Client: The target is a putative quinol monooxygenase from an unclassified Bradyrhizobium, and its sequence is: MTDTMMPSEQEQSPAIAAPKDARPVIVTLDMTARNAEALKQHLLTVIPSVTRKAAGQRFSWSTQDPENAARFTLIQEWDSLAQQQGYIAWRTQRGDLTTLLDMLEAPPRIEIREVFDR

The starting design, a 70-residue minibinder, is: NKEKIKELDKQIKAAEKVLYGYVKILLNMPNFGGSKKAKLKLFRKYKKKMRKAFKKLEALREAKRKAEQQ

The predicted pose of the binder on its target:
Amino acid sequence: MTDTMMPSEQEQSPAIAAPKDARPVIVTLDMTARNAEALKQHLLTVIPSVTRKAAGQRFSWSTQDPENAARFTLIQEWDSLAQQQGYIAWRTQRGDLTTLLDMLEAPPRIEIREVFDR
Amino acid sequence: NKEKIKELDKQIKAAEKVLYGYVKILLNMPNFGGSKKAKLKLFRKYKKKMRKAFKKLEALREAKRKAEQQ
Repeated sequence: MTDTMMPSEQEQSPAIAAPKDARPVIVTLDMTARNAEALKQHLLTVIPSVTRKAAGQRFSWSTQDPENAARFTLIQEWDSLAQQQGYIAWRTQRGDLTTLLDMLEAPPRIEIREVFDR
Repeated sequence: NKEKIKELDKQIKAAEKVLYGYVKILLNMPNFGGSKKAKLKLFRKYKKKMRKAFKKLEALREAKRKAEQQ
């Protein structure tokens, strides 16, 4: 376990403000796990402790296919595309995505949709 | 030792660059052309490279922590 006595770039998500007039976005992330239980436990840790604390994060739902336990879909809403992109860049920079990608059997699939009416 | 820590910092930065390059490749594979089978083969190949790069980075970070405690 890495000792982190002060906030570091690895422990703090970016404080990015939403651009003026930005629309919210829905992000869907489809994943196929090498080990369903391992990915589930990872998500139960990371989503509350990291993802939901990110600037612009509205909600993040972790879902699992009831007929194929290895198939997971994250459904998230962000205040803006820019904040979601900043979050992904930050996760990449600190190496957090290494753990996630190692748990996957296939490349993940990301879809983004702008919310124009809610 | 200050000089040892400076050298480890340089090696850590180089190792981070290598690791992040593989992560970027893996995240962009859905945008690559080719069959599903070919993409899965490449995905597994670059995951192995990513694991090795991450292991090297972890070892360097641990060496730096130990040097800072002396």

Where do they meet?

Consultant: Mainly along target residues 92 to 108, where a helix runs into a loop. The binder's first helix lies against target T92, Q93, L97, L101 and P107. Its second covers T98 and the L104 to P108 loop, and forms salt bridges with D102 and E105. All structures and binding outcomes here come from computation, with nothing measured. Each trial alters the best binder so far, the parent, and is compared with it.

Client: Consider P30→S, in the first helix, where the proline rests on target P107. Does it raise, lower, or preserve predicted binding?

Consultant: It raises it greatly. S30 hydrogen-bonds to the backbone of target P108 and lies against R109. Proline cannot donate a hydrogen bond, so serine probably helps by satisfying an exposed piece of target backbone. This variant becomes the parent.

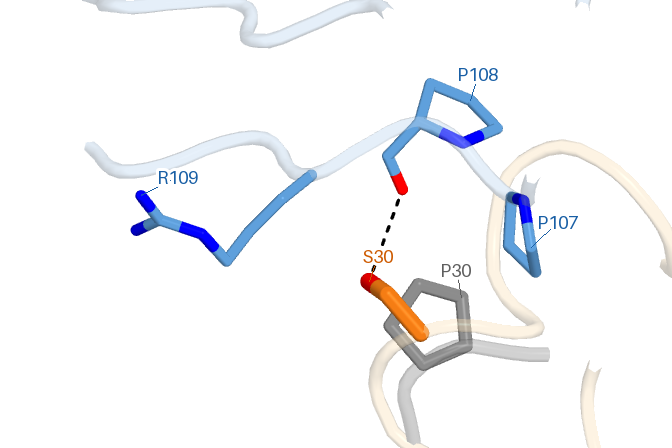
P30→S beside target P107, P108 and R109, with the old side chain gray, the new one orange and target residues blue. Throughout, dashed lines are the polar contacts of just the one model drawn; the text follows the consensus of the predictions, so the two can differ.

Client: Binder M29 touches target P107, and F43, in the second helix, spans target L104 to P107. Summarise the binding consequence of M29→Y with F43→R.

Consultant: Sharply reduced binding is predicted, with no reliable placement on the target. A bulkier residue and a new charge both face a largely nonpolar loop, and either could be responsible. The parent stays.

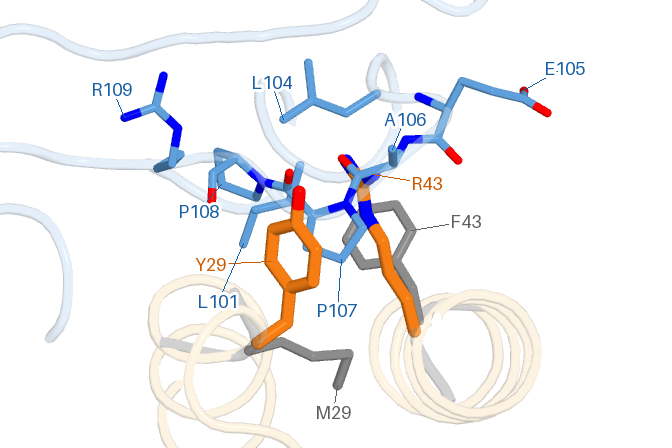
M29→Y and F43→R overlaid on the parent's pose, near target L101 and L104 to R109.

Client: In the first helix, V23 contacts target L101 and K24 grazes target T92. Does V23→R with K24→L make this binder stickier?

Consultant: No, it is predicted to be far less sticky, and no convincing complex forms. Putting arginine against a leucine is a plausible cause, but the paired replacements cannot be separated. Neither is kept.

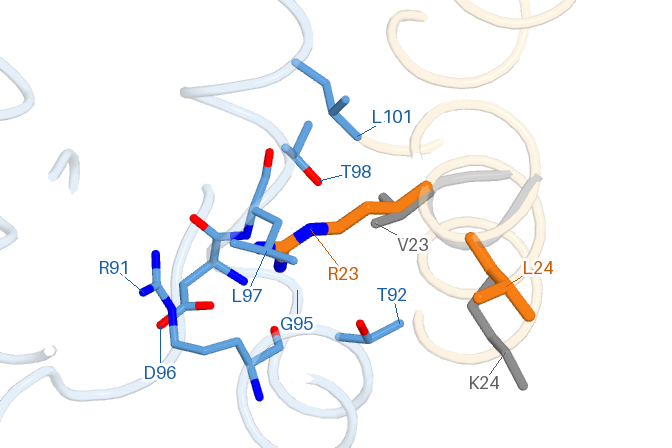
V23→R and K24→L overlaid on the parent's pose, near target T92, L97 and L101.

Client: Does F43→V alone, at the ring covering target L104 to P107, leave binding unchanged?

Consultant: No, predicted binding goes down steeply, and the binder's position becomes uncertain. Valine is hydrophobic but probably too small to cover the loop as a flat aromatic ring does. F43 stays.

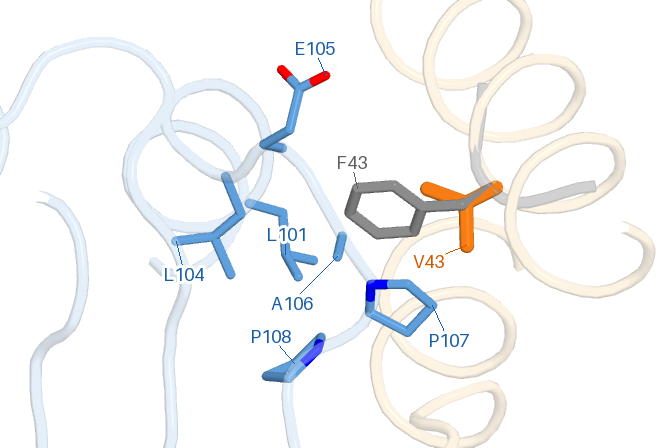
F43→V overlaid on the parent's pose, facing target L101 and L104 to P108.

Client: Binder L26 leans on target L101. Binder K47 hydrogen-bonds to the backbone of target D102 and L104, close to the like-charged R34. Tell me whether L26→F with K47→M gains or loses affinity.

Consultant: It loses a great deal of predicted affinity and docks differently. F26 now meets target I88 and L97, while M47 meets T92, L97 and T98. Extra bulk or the missing lysine hydrogen bonds could explain the move. Both replacements are dropped.

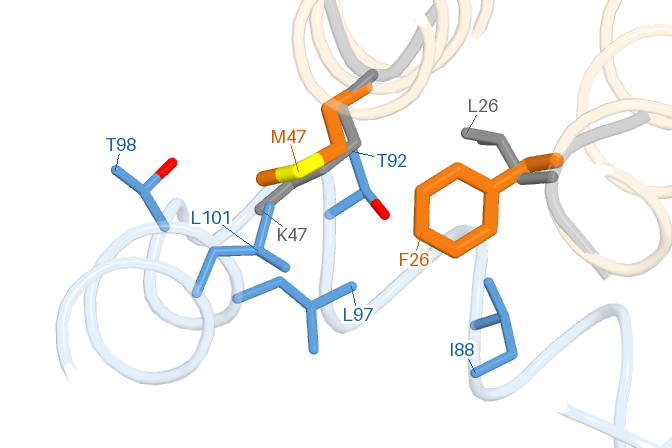
L26→F and K47→M near target I88, T92, L97, T98 and L101, with the parent overlaid on the new pose.

Client: Consider K39→R, in the second helix, where the lysine only brushes target P107. Does it raise, lower, or preserve binding?

Consultant: It roughly preserves it in the prediction. R39 also just brushes P107, so this looks like an edge position where either positive residue serves. Elsewhere, binder F54 reaches target G95 and binder R61 bonds to the backbone of target Q93, without a net benefit. The parent is retained.

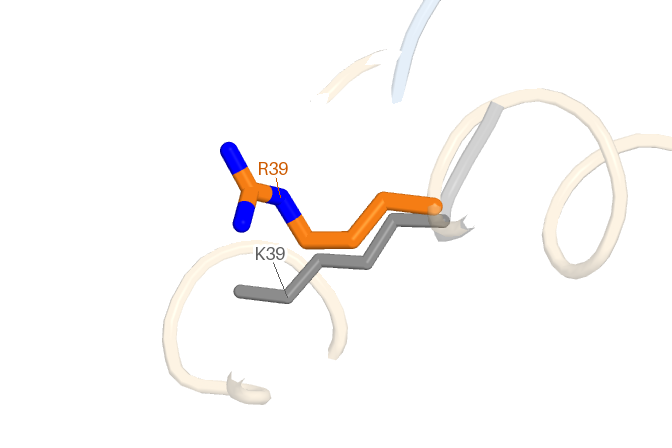
K39→R, with no target residue near enough to be drawn.

Client: Binder L27, in the first helix, nestles against target L97 and L101. Summarise the binding consequence of L27→Q.

Consultant: Reduced binding is expected. Q27 only skims target I88, L97 and P108, and binder Y20 loses target Q93, although a few contacts appear elsewhere. A polar amide seems a poor partner for this leucine patch, so L27 stays.

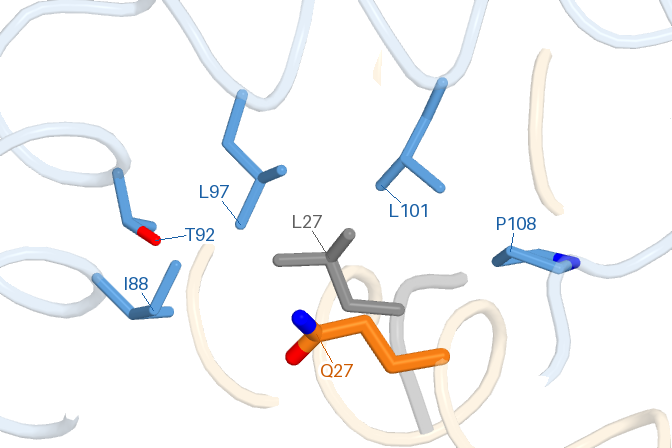
L27→Q among target I88, T92, L97, L101 and P108.

Client: Does F43→D, replacing the ring on the target's L104 to P107 loop, make this binder stickier?

Consultant: No, it is modelled as less sticky. D43 touches only target P107, and the salt bridge from binder R44 to target E105 disappears. Lost coverage of the loop is again the likely cause, though the contacts do not explain why aspartate costs less than valine. It is not carried forward.

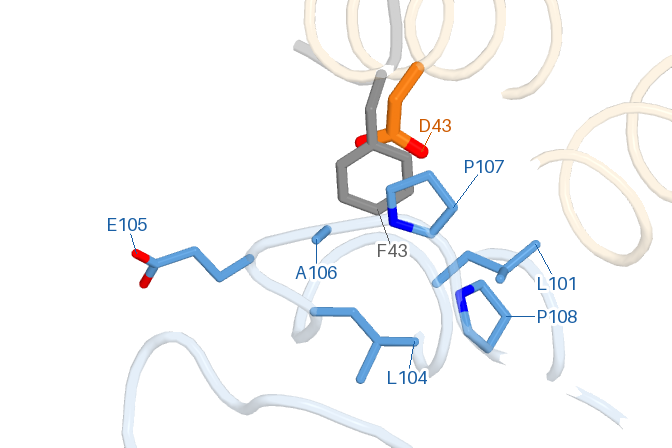
F43→D facing target L101 and L104 to P108.

Client: Binder L27 sits on target L97 and L101, and K47 bonds to the backbone of target D102 and L104, near R34. Does L27→I with K47→E leave binding unchanged?

Consultant: No, computed binding goes down heavily, leaving no dependable pose. Glutamate might seem to suit target R34, but it cannot donate lysine's hydrogen bonds and would sit beside the acidic D102. The altered branching at binder position 27 may also matter. The parent stands.

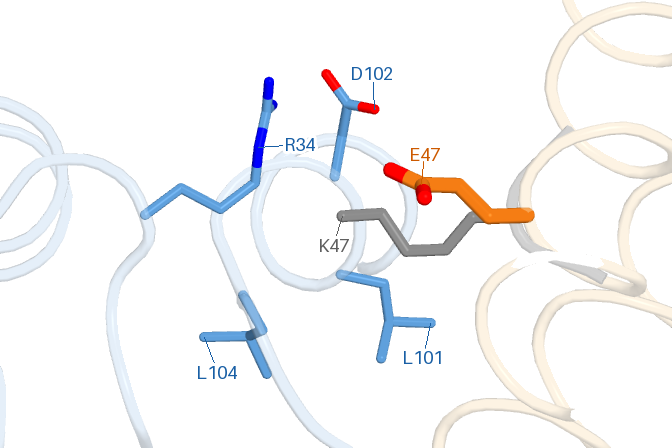
K47→E overlaid on the parent's pose, near target R34, L101, D102 and L104.

Client: Tell me whether F43→L, again opposite target L104 to P107, gains or loses affinity.

Consultant: It is predicted to lose much of its affinity, with no settled binding position. Even a sizeable hydrophobic side chain falls short, which suggests that the ring's flat shape matters. F43 remains.

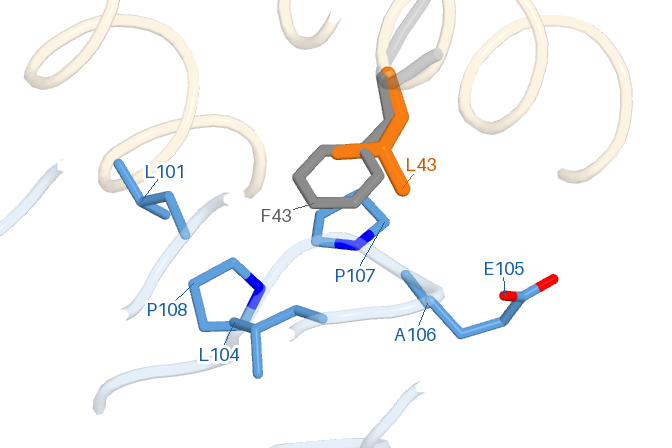
F43→L overlaid on the parent's pose, facing target L101 and L104 to P108.

Client: Consider E16→L, in the first helix, where the glutamate makes no lasting contact with the target. Does it raise, lower, or preserve binding?

Consultant: It raises predicted binding. L16 settles against target Q93, and binder L19, Y20 and F43 pick up target T92, A89 and P108, respectively. In exchange, binder V23 and L27 let go of target L101, and the salt bridge from binder R44 to target E105 is lost. Leucine probably extends the helix's nonpolar face enough to outweigh those losses. This is the new parent.

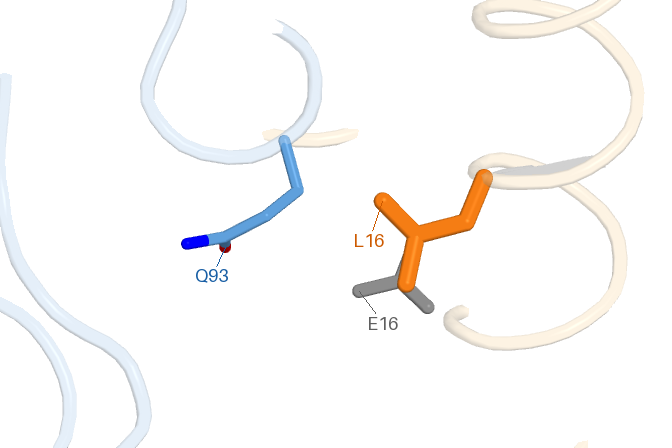
E16→L beside target Q93, with the earlier binder overlaid on the new pose.

Client: Binder M29 lies against target P107. Summarise the binding consequence of M29→A.

Consultant: Greatly reduced binding is predicted. A29 still touches P107, so the contacts alone do not account for the drop. Methionine's longer side chain may simply bury more of the proline. M29 stays.

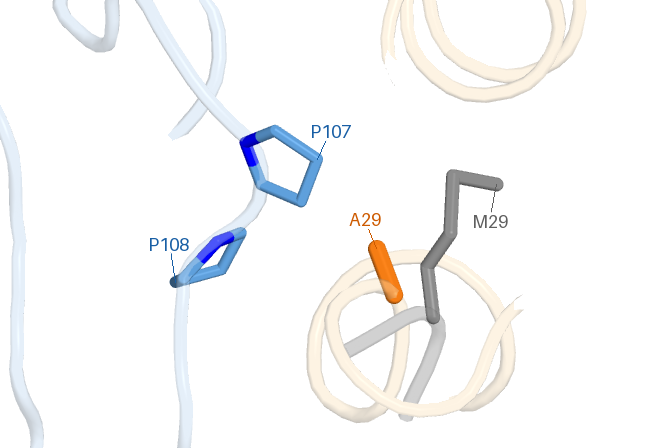
M29→A beside target P107 and P108.

Client: Does L26→R, at the first-helix leucine resting on target L101, make this binder stickier?

Consultant: No, it is expected to be much less sticky, and it finds no credible docking position. The likely problem is a long, charged side chain forced into a snug hydrophobic contact. L26 is kept.

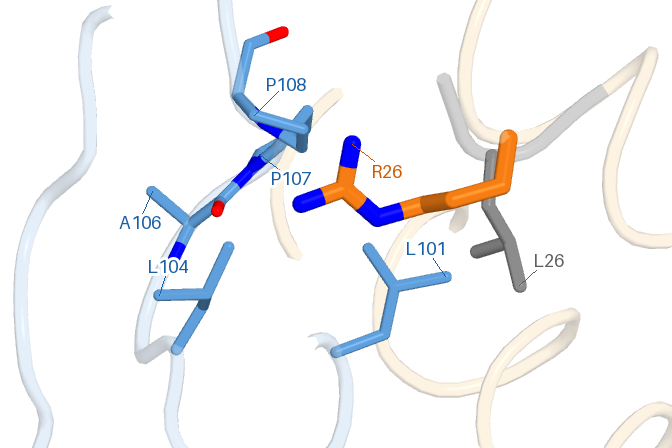
L26→R overlaid on the parent's pose, near target L101, L104 and A106 to P108.

Client: Late in the second helix, R61 hydrogen-bonds to both the side chain and the backbone of target Q93. Does R61→H leave binding unchanged?

Consultant: No, modelled binding goes down a long way. H61 rests on target P7 instead, and binder Y20 gains target I88. Histidine is probably too short to reproduce arginine's bonds to Q93, so R61 stays.

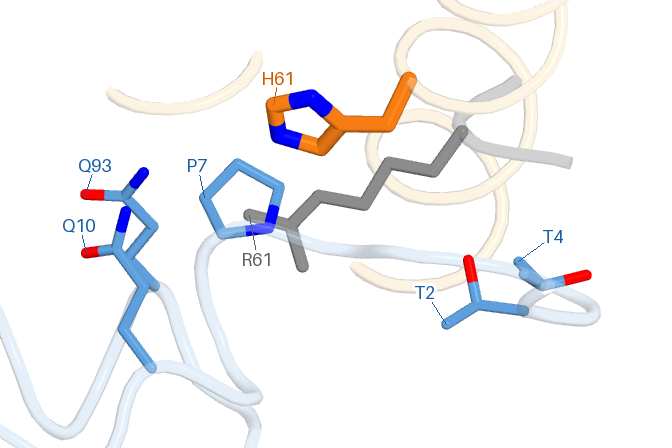
R61→H near target P7, Q10 and Q93.

Client: In this parent, F43 covers target L101 and the whole L104 to P108 stretch. Tell me whether F43→I gains or loses affinity.

Consultant: It loses predicted affinity severely, and no trustworthy pose emerges. Like valine and leucine, isoleucine presumably cannot supply a broad, flat face for the loop. The parent is unchanged.

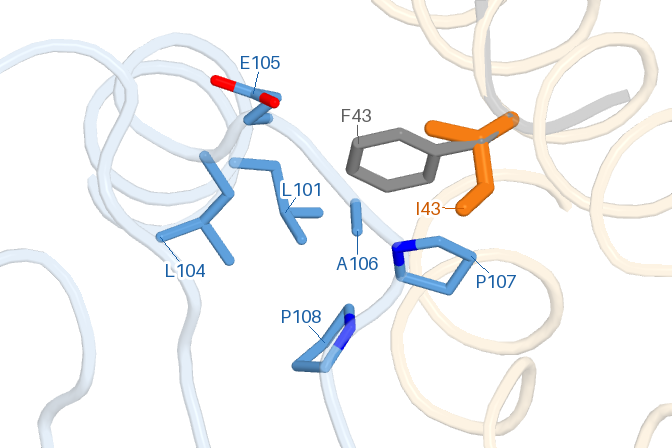
F43→I overlaid on the parent's pose, facing target L101 and L104 to P108.

Client: Consider R65→E, near the end of the second helix, where arginine lightly touches target T4. Does it raise, lower, or preserve binding?

Consultant: It lowers it in the prediction. E65 has no persistent target contact. A negative charge near target D3 could be unfavorable, but so slight a contact offers little explanation. The replacement is set aside.

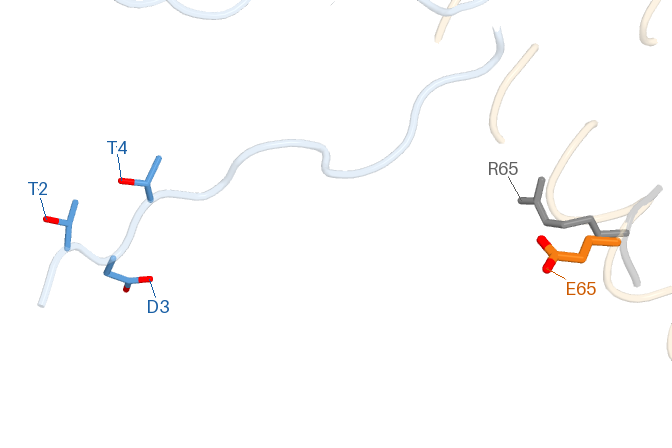
R65→E near target T2, D3 and T4.

Client: Summarise the binding consequence of F43→M, where the ring meets target L101 and L104 to P108.

Consultant: Much weaker binding is computed. M43 holds only target A106 and P107, and binder K47 ends up near the like-charged target R34. A flexible chain apparently covers too little of the loop, so F43 stays.

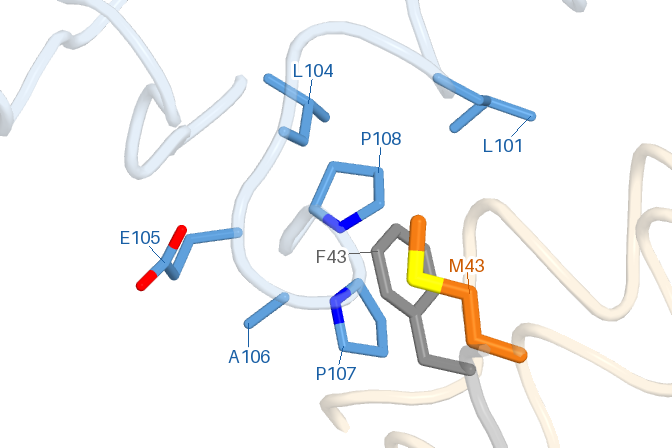
F43→M facing target L101 and L104 to P108.

Client: Binder R51, in the second helix, lies against target D102 and forms a salt bridge with it, while R65 grazes target T4. Does R51→K with R65→E make this binder stickier?

Consultant: Yes, it is predicted to be stickier. K51 keeps the packing and the salt bridge, E65 has no regular partner, and binder K47 sits near target R34. Since R65→E alone was unfavorable on the same parent, the gain points to lysine, at least in this pairing, though the contacts do not show why. Both replacements enter the parent.

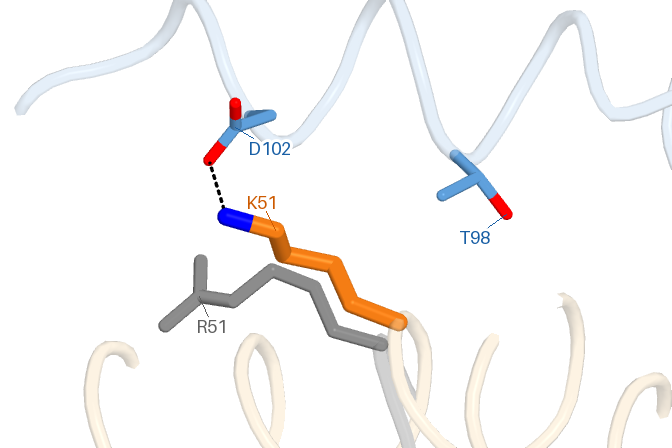
R51→K beside target T98 and D102.

Client: Does K51→A, at the lysine now paired with target D102, leave binding unchanged?

Consultant: No, predicted binding goes down sharply. A51 loses the salt bridge and scarcely reaches target T98. Binder F43 also loses target E105, while binder K47 gains target L101. Arginine and lysine both reach D102 with a positive charge, which is probably what alanine lacks. K51 stays.

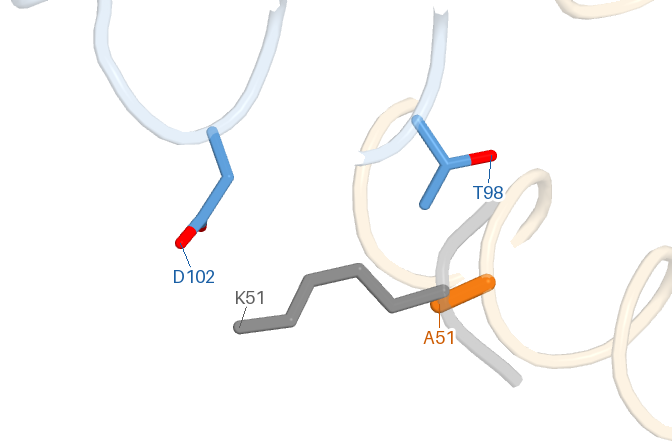
K51→A beside target T98 and D102.

Client: Which design is best overall?

Consultant: The one carrying E16→L, P30→S, R51→K and R65→E. It has a confidently modelled interface and is predicted to bind far better than the starting design. Its sequence is: NKEKIKELDKQIKAALKVLYGYVKILLNMSNFGGSKKAKLKLFRKYKKKMKKAFKKLEALREAKEKAEQQ

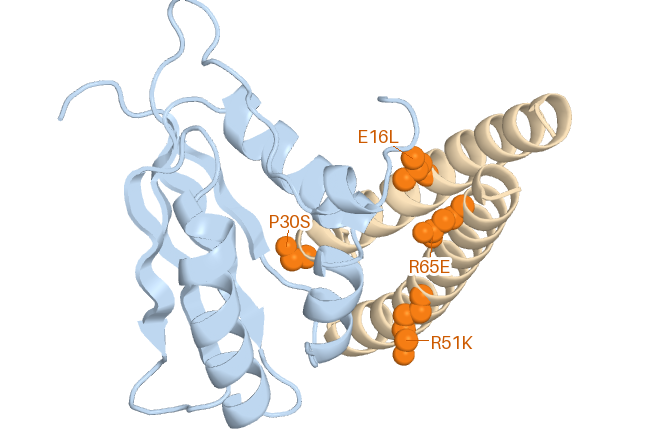
The whole final complex, with the target pale blue, the binder pale orange and side chains that differ from the start as orange spheres.

Client: What does this target want from a binder?

Consultant: The predictions favor a nonpolar face held in place by well-positioned polar groups. Binder position 43 needs phenylalanine over the target's L104 to P108 loop, since every alternative tried fares worse. Along the first helix, they favor L16 against target Q93, L26 against L101, L27 against L97 and M29 against P107, with S30 bonding to the backbone of P108.

On the second helix, they favor a positive residue at 51 for target D102, and arginine at 61 for target Q93 and, in the final complex, Q10. Binder V23 and K47 also seem worth keeping, although they are only replaced in pairs.

The predictions argue against putting charged or polar side chains on the target's leucine patch, shortening the binder side chains at 29, 51 or 61, and exchanging the ring at 43 for an aliphatic chain, however hydrophobic.